The target is the anti-sigma factor antagonist from Rhodospirillales.

Target sequence: MDYTVRDNGGVRELELRGQMTFEADAGFREILAEWEKGGVAECVLNLSAVEYMDSAGLGLLVLANNAAKRTGVVFRLKHPRGQVRELIEISEFHTLIPCEF

Starting binder sequence: MSNEVKFIIAILLDFVSFLEYLEKNGSDEYAPDYMKVAKIIIRNLFKRLEEYGVNEYYEKYKDLVQ

The predicted pose of the binder on its target:
Amino acid sequence: MDYTVRDNGGVRELELRGQMTFEADAGFREILAEWEKGGVAECVLNLSAVEYMDSAGLGLLVLANNAAKRTGVVFRLKHPRGQVRELIEISEFHTLIPCEF
Amino acid sequence: MSNEVKFIIAILLDFVSFLEYLEKNGSDEYAPDYMKVAKIIIRNLFKRLEEYGVNEYYEKYKDLVQ
């Protein structure tokens, strides 16, 4: 899993790419560690380039949501596509974390 | 069986396996919150499968999400 960071007006957008699975854990936790340092008011995960996600991947999103609540970061998802969109819709995950389709 | 039903079953079993793993081995400070969300997701997946007439996974795993 790769990502690109874009900062605009206090909003940090992460464009994630590849697969959100157990193997993404280490890289994803590094992203969350930046929130503990402060300076991020809102974080948006752009899922449009994520090709596949499983239960471990959704678990990473839960970890992010908990970290956002602890650090005061506004956290939301956007643009899941294909398999990732189906997973979020079927699991009703968007009722747990705000998601713009 | 439709591809959508197969996909739902695969997701359900993935969450069940991961939840069982965490119940046996989890000591991560985030594990309790993740287990709560996983149970919610599994319950939602039971309802989706019921809409297709598939109830065997609910009968097999309902105690896990109690």

All structures and binding effects described here are computed predictions, and none has been measured.

## Variant 1: F7Y and L45M

By the model's reckoning, the variant with F7Y and L45M binds about as well as the starting design. In the binder's first helix, F7 lies against the target's Q83, E86 and I90, and tyrosine keeps the latter two contacts. In the second helix, position 45 trades target I90 for S91. Both replacements preserve much of the original side chain's character, which may explain the tolerance. Neither is kept.

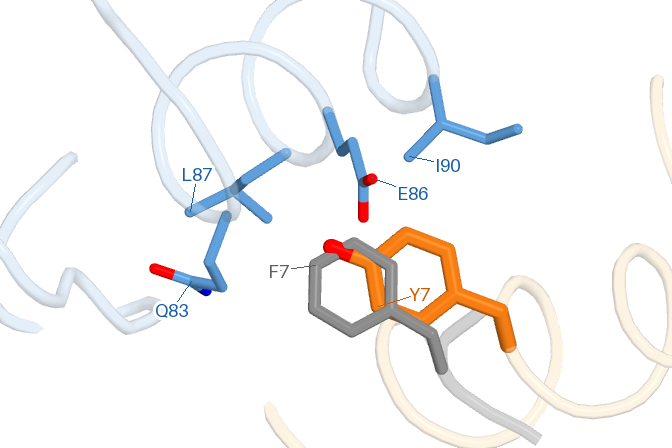
F7Y near target Q83, E86, L87 and I90, with the old side chain in gray, the new one in orange and target residues in blue. Only one of the repeated predictions is pictured each time, with dashes for its possible hydrogen bonds; some don't hold up in repeat predictions, and the text doesn't count them.

## Variant 2: F18I

Swap in F18I and predicted binding ends up much like that of the start. The first-helix phenylalanine rests on target A56, whereas isoleucine only grazes target S55. Binder Y30 also loses its hold on target R70. These contacts seem dispensable in this setting, and the start remains the best design so far.

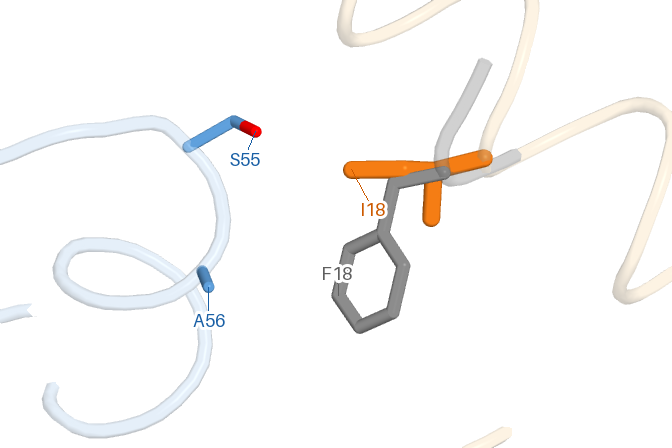
F18I beside target S55 and A56.

## Variant 3: D14L

With D14L, predicted binding drops sharply. D14, in the first helix, hydrogen-bonds to both the backbone and the side chain of target S55, although it sits near the negative charge of target D54. Leucine removes that repulsion, but its side chain cannot form hydrogen bonds, and the model finds no reliable placement for this binder. The bonds are probably worth more than the repulsion costs, and D14 stays.

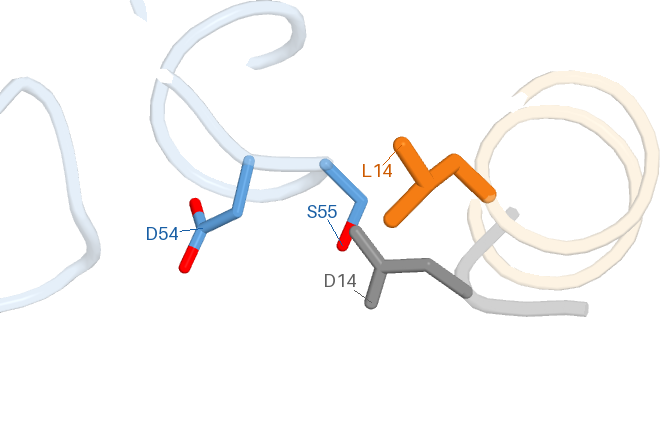
D14L next to target D54 and S55.

## Variant 4: F7M

The F7M variant comes out roughly level with the start in predicted affinity. Like tyrosine, methionine touches target E86 and I90 but gives up Q83, and binder R48 stops resting on target I90. A flexible nonpolar chain can apparently stand in for the ring here. The change is not carried forward.

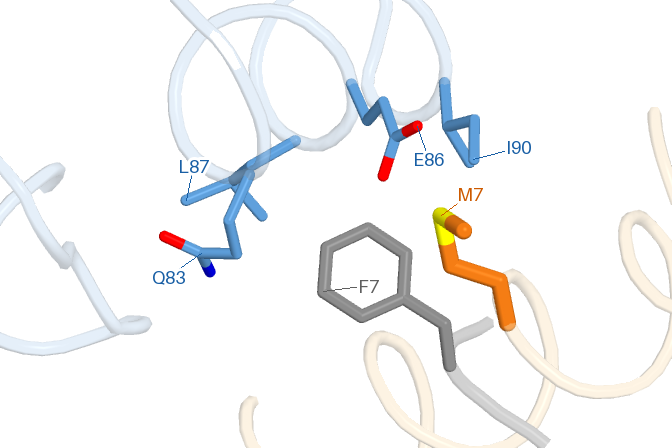
F7M with target Q83, E86, L87 and I90.

## Variant 5: D33E and R48K

For the variant with D33E and R48K, binding is predicted to improve. Both changes lie in the second helix and preserve charge. The longer E33 loses aspartate's hydrogen bond to target N66, but still touches that residue and now reaches target V62. K48 stays against target I90 without arginine's hydrogen bonds to the backbone of target E89 and I90.

Elsewhere, binder Y34 and V37 gain contact with target L58 and L96 respectively, while binder F7 leaves target I90 and binder Y30 leaves target R70. The added nonpolar packing may outweigh the losses, though neither change can be credited alone. This variant becomes the best design so far.

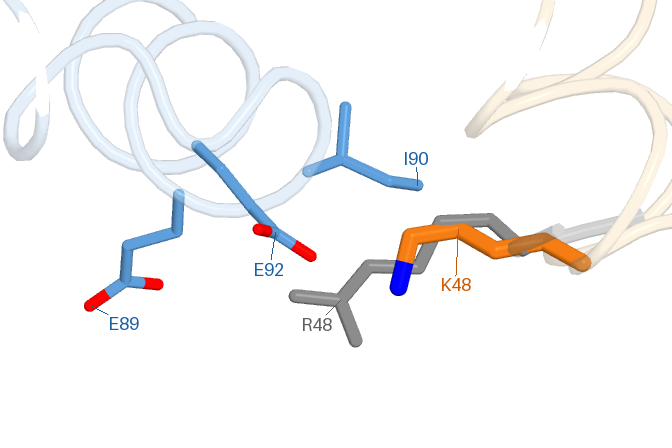
R48K near target E89, I90 and E92.

## Variant 6: E33R

The model rates the E33R variant a weaker binder than the best design so far. Arginine keeps glutamate's contact with target N66 but loses V62, and binder Y34 comes off target L58. The thinner packing could be responsible, as could placing a positive charge against the target helix that carries R70. E33 is retained.

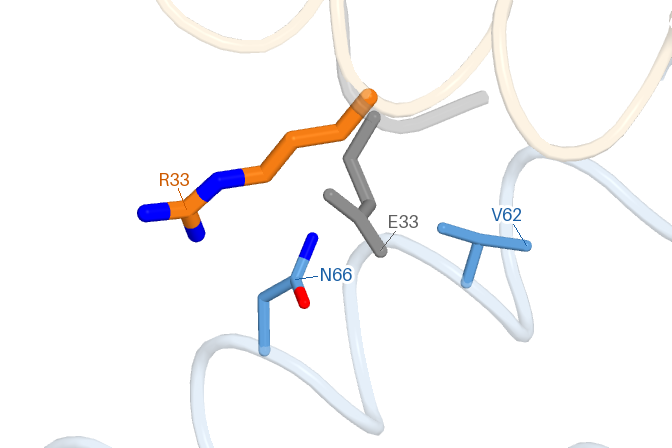
E33R beside target V62 and N66.

## Variant 7: Y34L and I41E

Put Y34L and I41E into the second helix and the binder ends up weaker in the prediction. Y34 hydrogen-bonds to the backbone of target S55 and covers target L58, G59 and V62. Leucine lacks that bond and touches target G59 and L63. Position 41 moves from target S91 to F93, setting a charge against a hydrophobic ring, where shedding water is likely to be costly. Either change could explain the decline, and both are dropped.

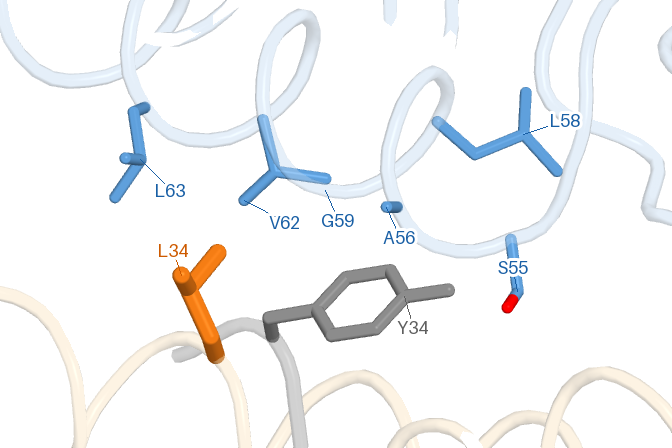
Y34L among target S55, A56, L58, G59, V62 and L63.

## Variant 8: Y34Q

With Y34Q, computed binding goes up by a large margin. Glutamine hydrogen-bonds to the target backbone at G59 instead of S55, and stays against target G59 and V62 while giving up L58. In the first helix, binder F7 and I11 gain contact with target I90, and binder F18 trades target F22 for G59.

Glycine has no side chain, so it leaves the backbone of a helix accessible. A slim polar residue plausibly suits that spot better than a bulky ring, and may let the rest of the binder settle more snugly. Y34Q joins D33E and R48K in the best design so far.

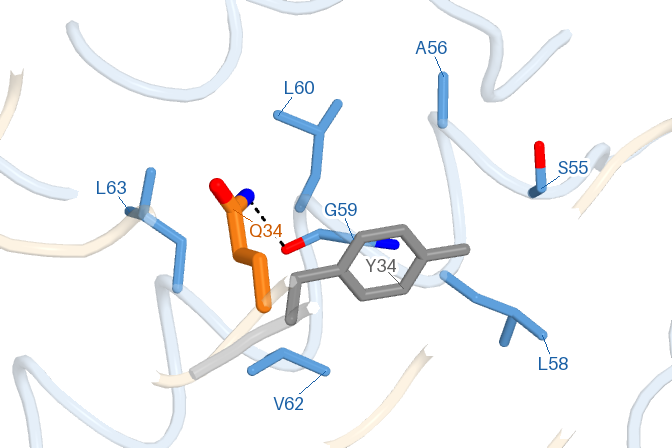
Y34Q among target S55, A56, L58, G59, L60, V62 and L63.

## Variant 9: I8M

The I8M variant shows a loss of predicted affinity. Either side chain at this first-helix position touches target I90, but with methionine present, binder L45 no longer does. The compact, branched isoleucine may fit better among the side chains that share this target residue, and it is kept.

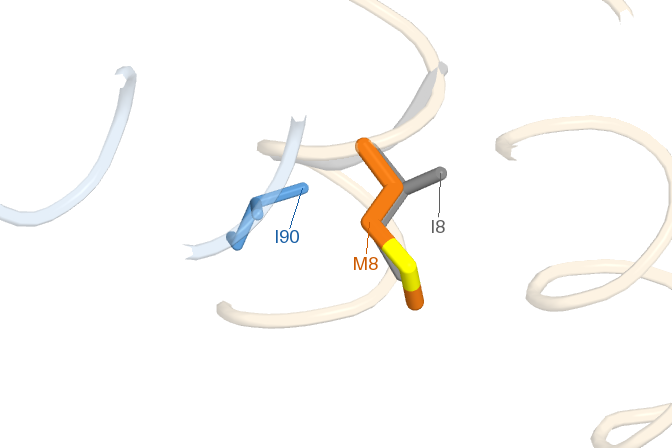
I8M against target I90.

## Variant 10: K48Y

For the K48Y variant, binding is expected to deteriorate severely. In the best design so far, K48 lies along target I90 and E92 and forms a salt bridge with the latter, a loop residue. Tyrosine still touches I90 and offers E92 a hydrogen bond, but it carries no charge. The lost charge pairing is the likeliest cause, and lysine stays.

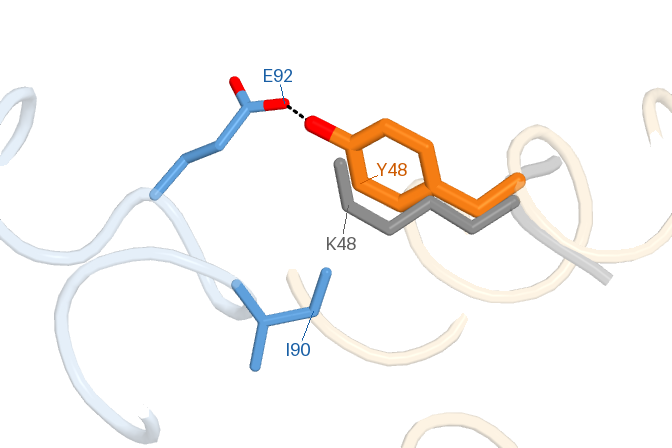
K48Y beside target I90 and E92.

## Variant 11: D14G

According to the model, the D14G variant is a far weaker binder than the best design so far. Glycine preserves the hydrogen bond from the binder's backbone to target S55, but all the bonding and packing of the aspartate side chain disappear. Binder L45 also loses target I90. Together with D14L, this suggests that the polar side chain anchors the binder at S55. The change is discarded.

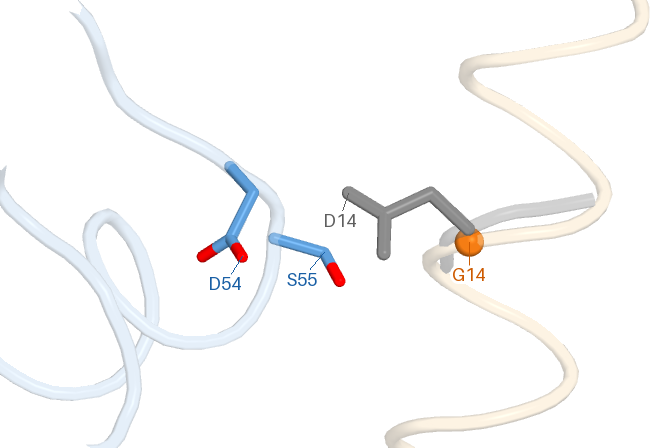
D14G next to target D54 and S55.

## Variant 12: F18L and E29D

Bring in F18L and E29D and modelled binding ends up weaker. Binder F18 now spans target S55, A56 and G59, of which leucine reaches only S55. In the loop between the binder's helices, E29 forms a salt bridge with target R70, while the shorter aspartate merely brushes target N66 and R70. The earlier tolerance of F18I hints that the salt bridge matters more, but that was a different side chain in a different design. Neither change is kept.

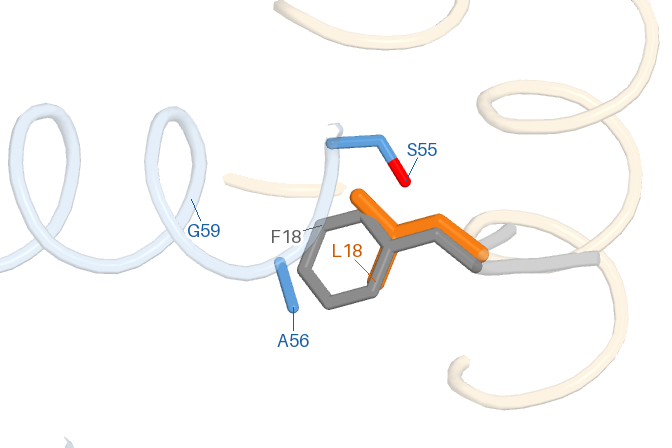
F18L near target S55, A56 and G59.

## Variant 13: Y30W

With Y30W, predicted binding goes down. At the start of the second helix, Y30 sits against target L63, N66, A67 and R70. Tryptophan keeps all of these except A67, while binder E33 gains target N66 and binder Q34 gains target L63. The larger ring may fit less well, but the contacts do not clearly explain the loss. Y30 remains.

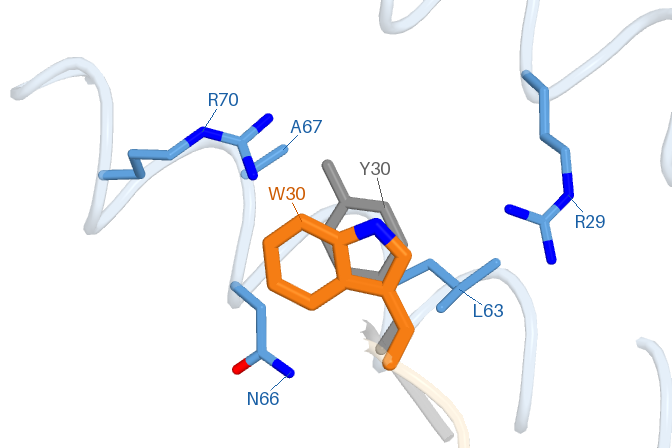
Y30W with target R29, L63, N66, A67 and R70.

## Variant 14: I11A

The I11A variant brings a gain in predicted affinity. In the first helix, I11 presses on target L87 and I90, which alanine hardly reaches. However, binder F7 now meets target Q83 and L87, and binder N44 hydrogen-bonds to the backbone of target S91. Binder K48 loses its packing against target E92 but keeps the salt bridge. A smaller residue may give its neighbours room to fit better, even as its own contacts fade. I11A is carried into the best design so far.

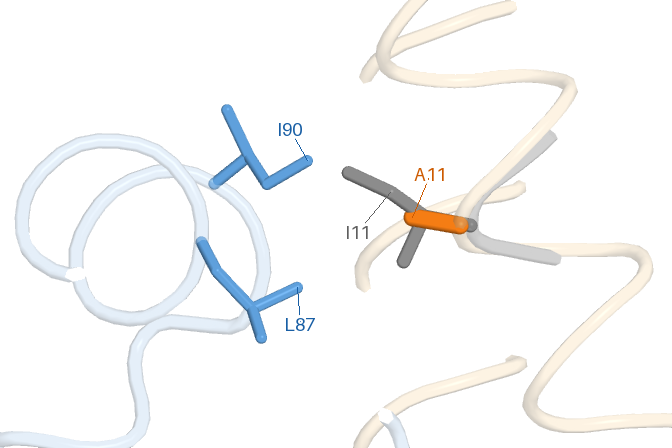
I11A facing target L87 and I90.

## Variant 15: E4R

For the E4R variant, binding is predicted to stay essentially unchanged. E4, early in the first helix, has no lasting contact with the target. Arginine forms a salt bridge with target E86, while binder Y30 loses target A67. A salt bridge at the rim of an interface competes with water, which may be why this one adds little. The change is not adopted.

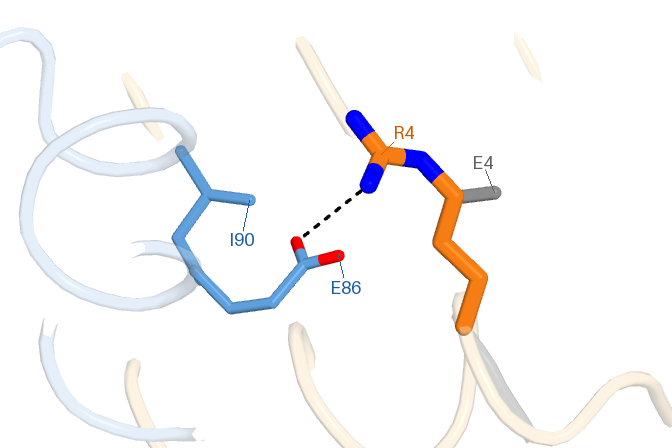
E4R near target E86 and I90.

## Variant 16: Q34F and L45K

The model judges the variant with Q34F and L45K a much weaker binder than the best design so far. Phenylalanine loses glutamine's hydrogen bond to target G59 and lies against target V62 and F93. Lysine gives up leucine's contact with target I90 for a salt bridge with target E92.

The whole binder shifts. Its F7 leaves target L87, its Y21 leaves target F22, and the backbone of its D14 no longer bonds to target S55. New contacts, including a salt bridge from binder E29 to target R29, evidently do not compensate. The effects of the two changes cannot be separated, and both are dropped.

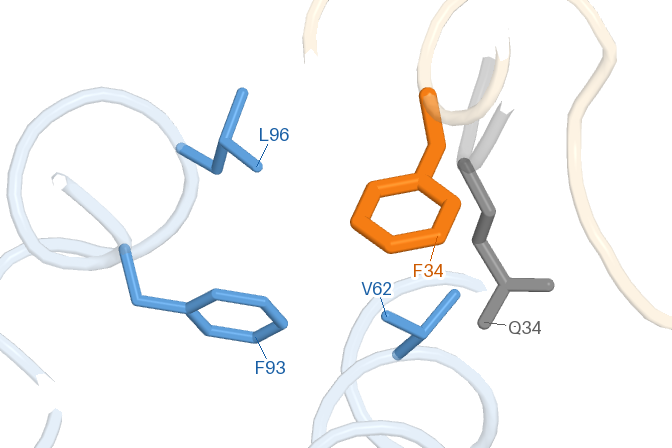
Q34F with target V62, F93 and L96, the old binder laid onto the new pose.

## Variant 17: Y30M and E33L

Swap in Y30M and E33L and computed binding ends up about equal to that of the best design so far. Methionine keeps target L63 but loses N66, A67 and tyrosine's hydrogen bond to R70. Leucine keeps glutamate's contact with target V62 and adds N66. Binder E29 loses its salt bridge with target R70, and the packing of binder Q34 moves from target G59 and V62 to L63. Nonpolar contact may offset the lost polar interactions, though this is uncertain. Neither change is kept.

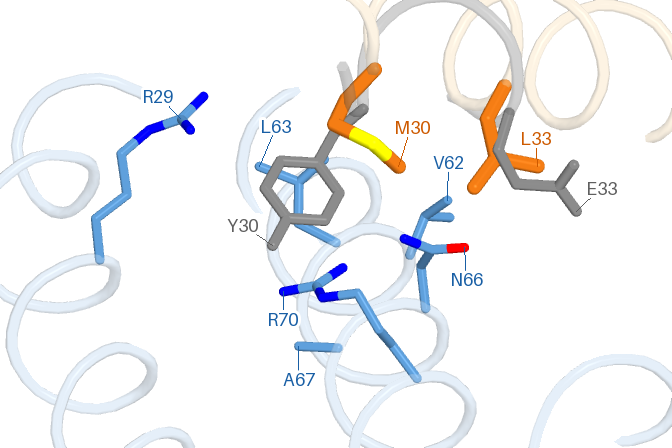
Y30M and E33L with target R29, V62, L63, N66, A67 and R70.

## The best design overall

The best design is variant 14, which carries I11A, D33E, Y34Q and R48K. It is predicted to bind far better than the start, and its interface is modelled with confidence.

Final binder sequence: MSNEVKFIIAALLDFVSFLEYLEKNGSDEYAPEQMKVAKIIIRNLFKKLEEYGVNEYYEKYKDLVQ

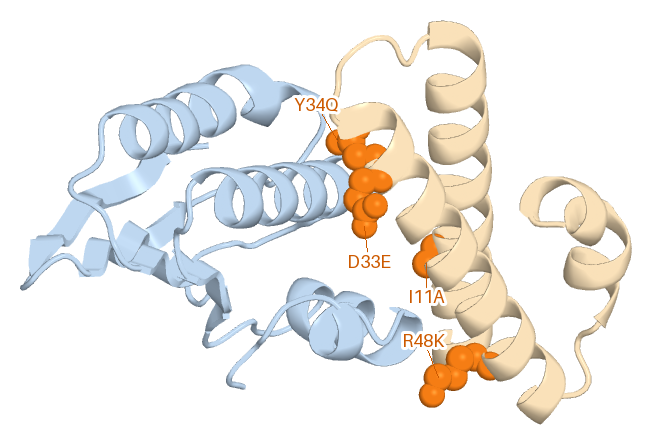
The final complex, with the target in pale blue, the binder in pale orange and side chains that differ from the start as orange spheres.

## What this target wants from a binder

The predictions favor three polar anchors on the binder: aspartate at 14 to bond with target S55, glutamine at 34 to reach the backbone of target G59, and lysine at 48 to pair with target E92. They also favor nonpolar side chains at binder positions 7, 8 and 45 around target I90, with a small alanine at 11. Position 7 accepts several large side chains, whereas position 8 prefers isoleucine to methionine.

Along the target helix from V62 to R70, the best design places E29, Y30 and E33, although methionine at 30 with leucine at 33 is predicted to serve about as well.

The predictions argue against removing the polar side chain at 14, and against tyrosine at 48, tryptophan at 30 or arginine at 33. Hydrophobic residues at 34, glutamate at 41, lysine at 45, leucine at 18 and aspartate at 29 also appear in variants predicted to bind less well, but only in paired changes, so their individual costs remain uncertain.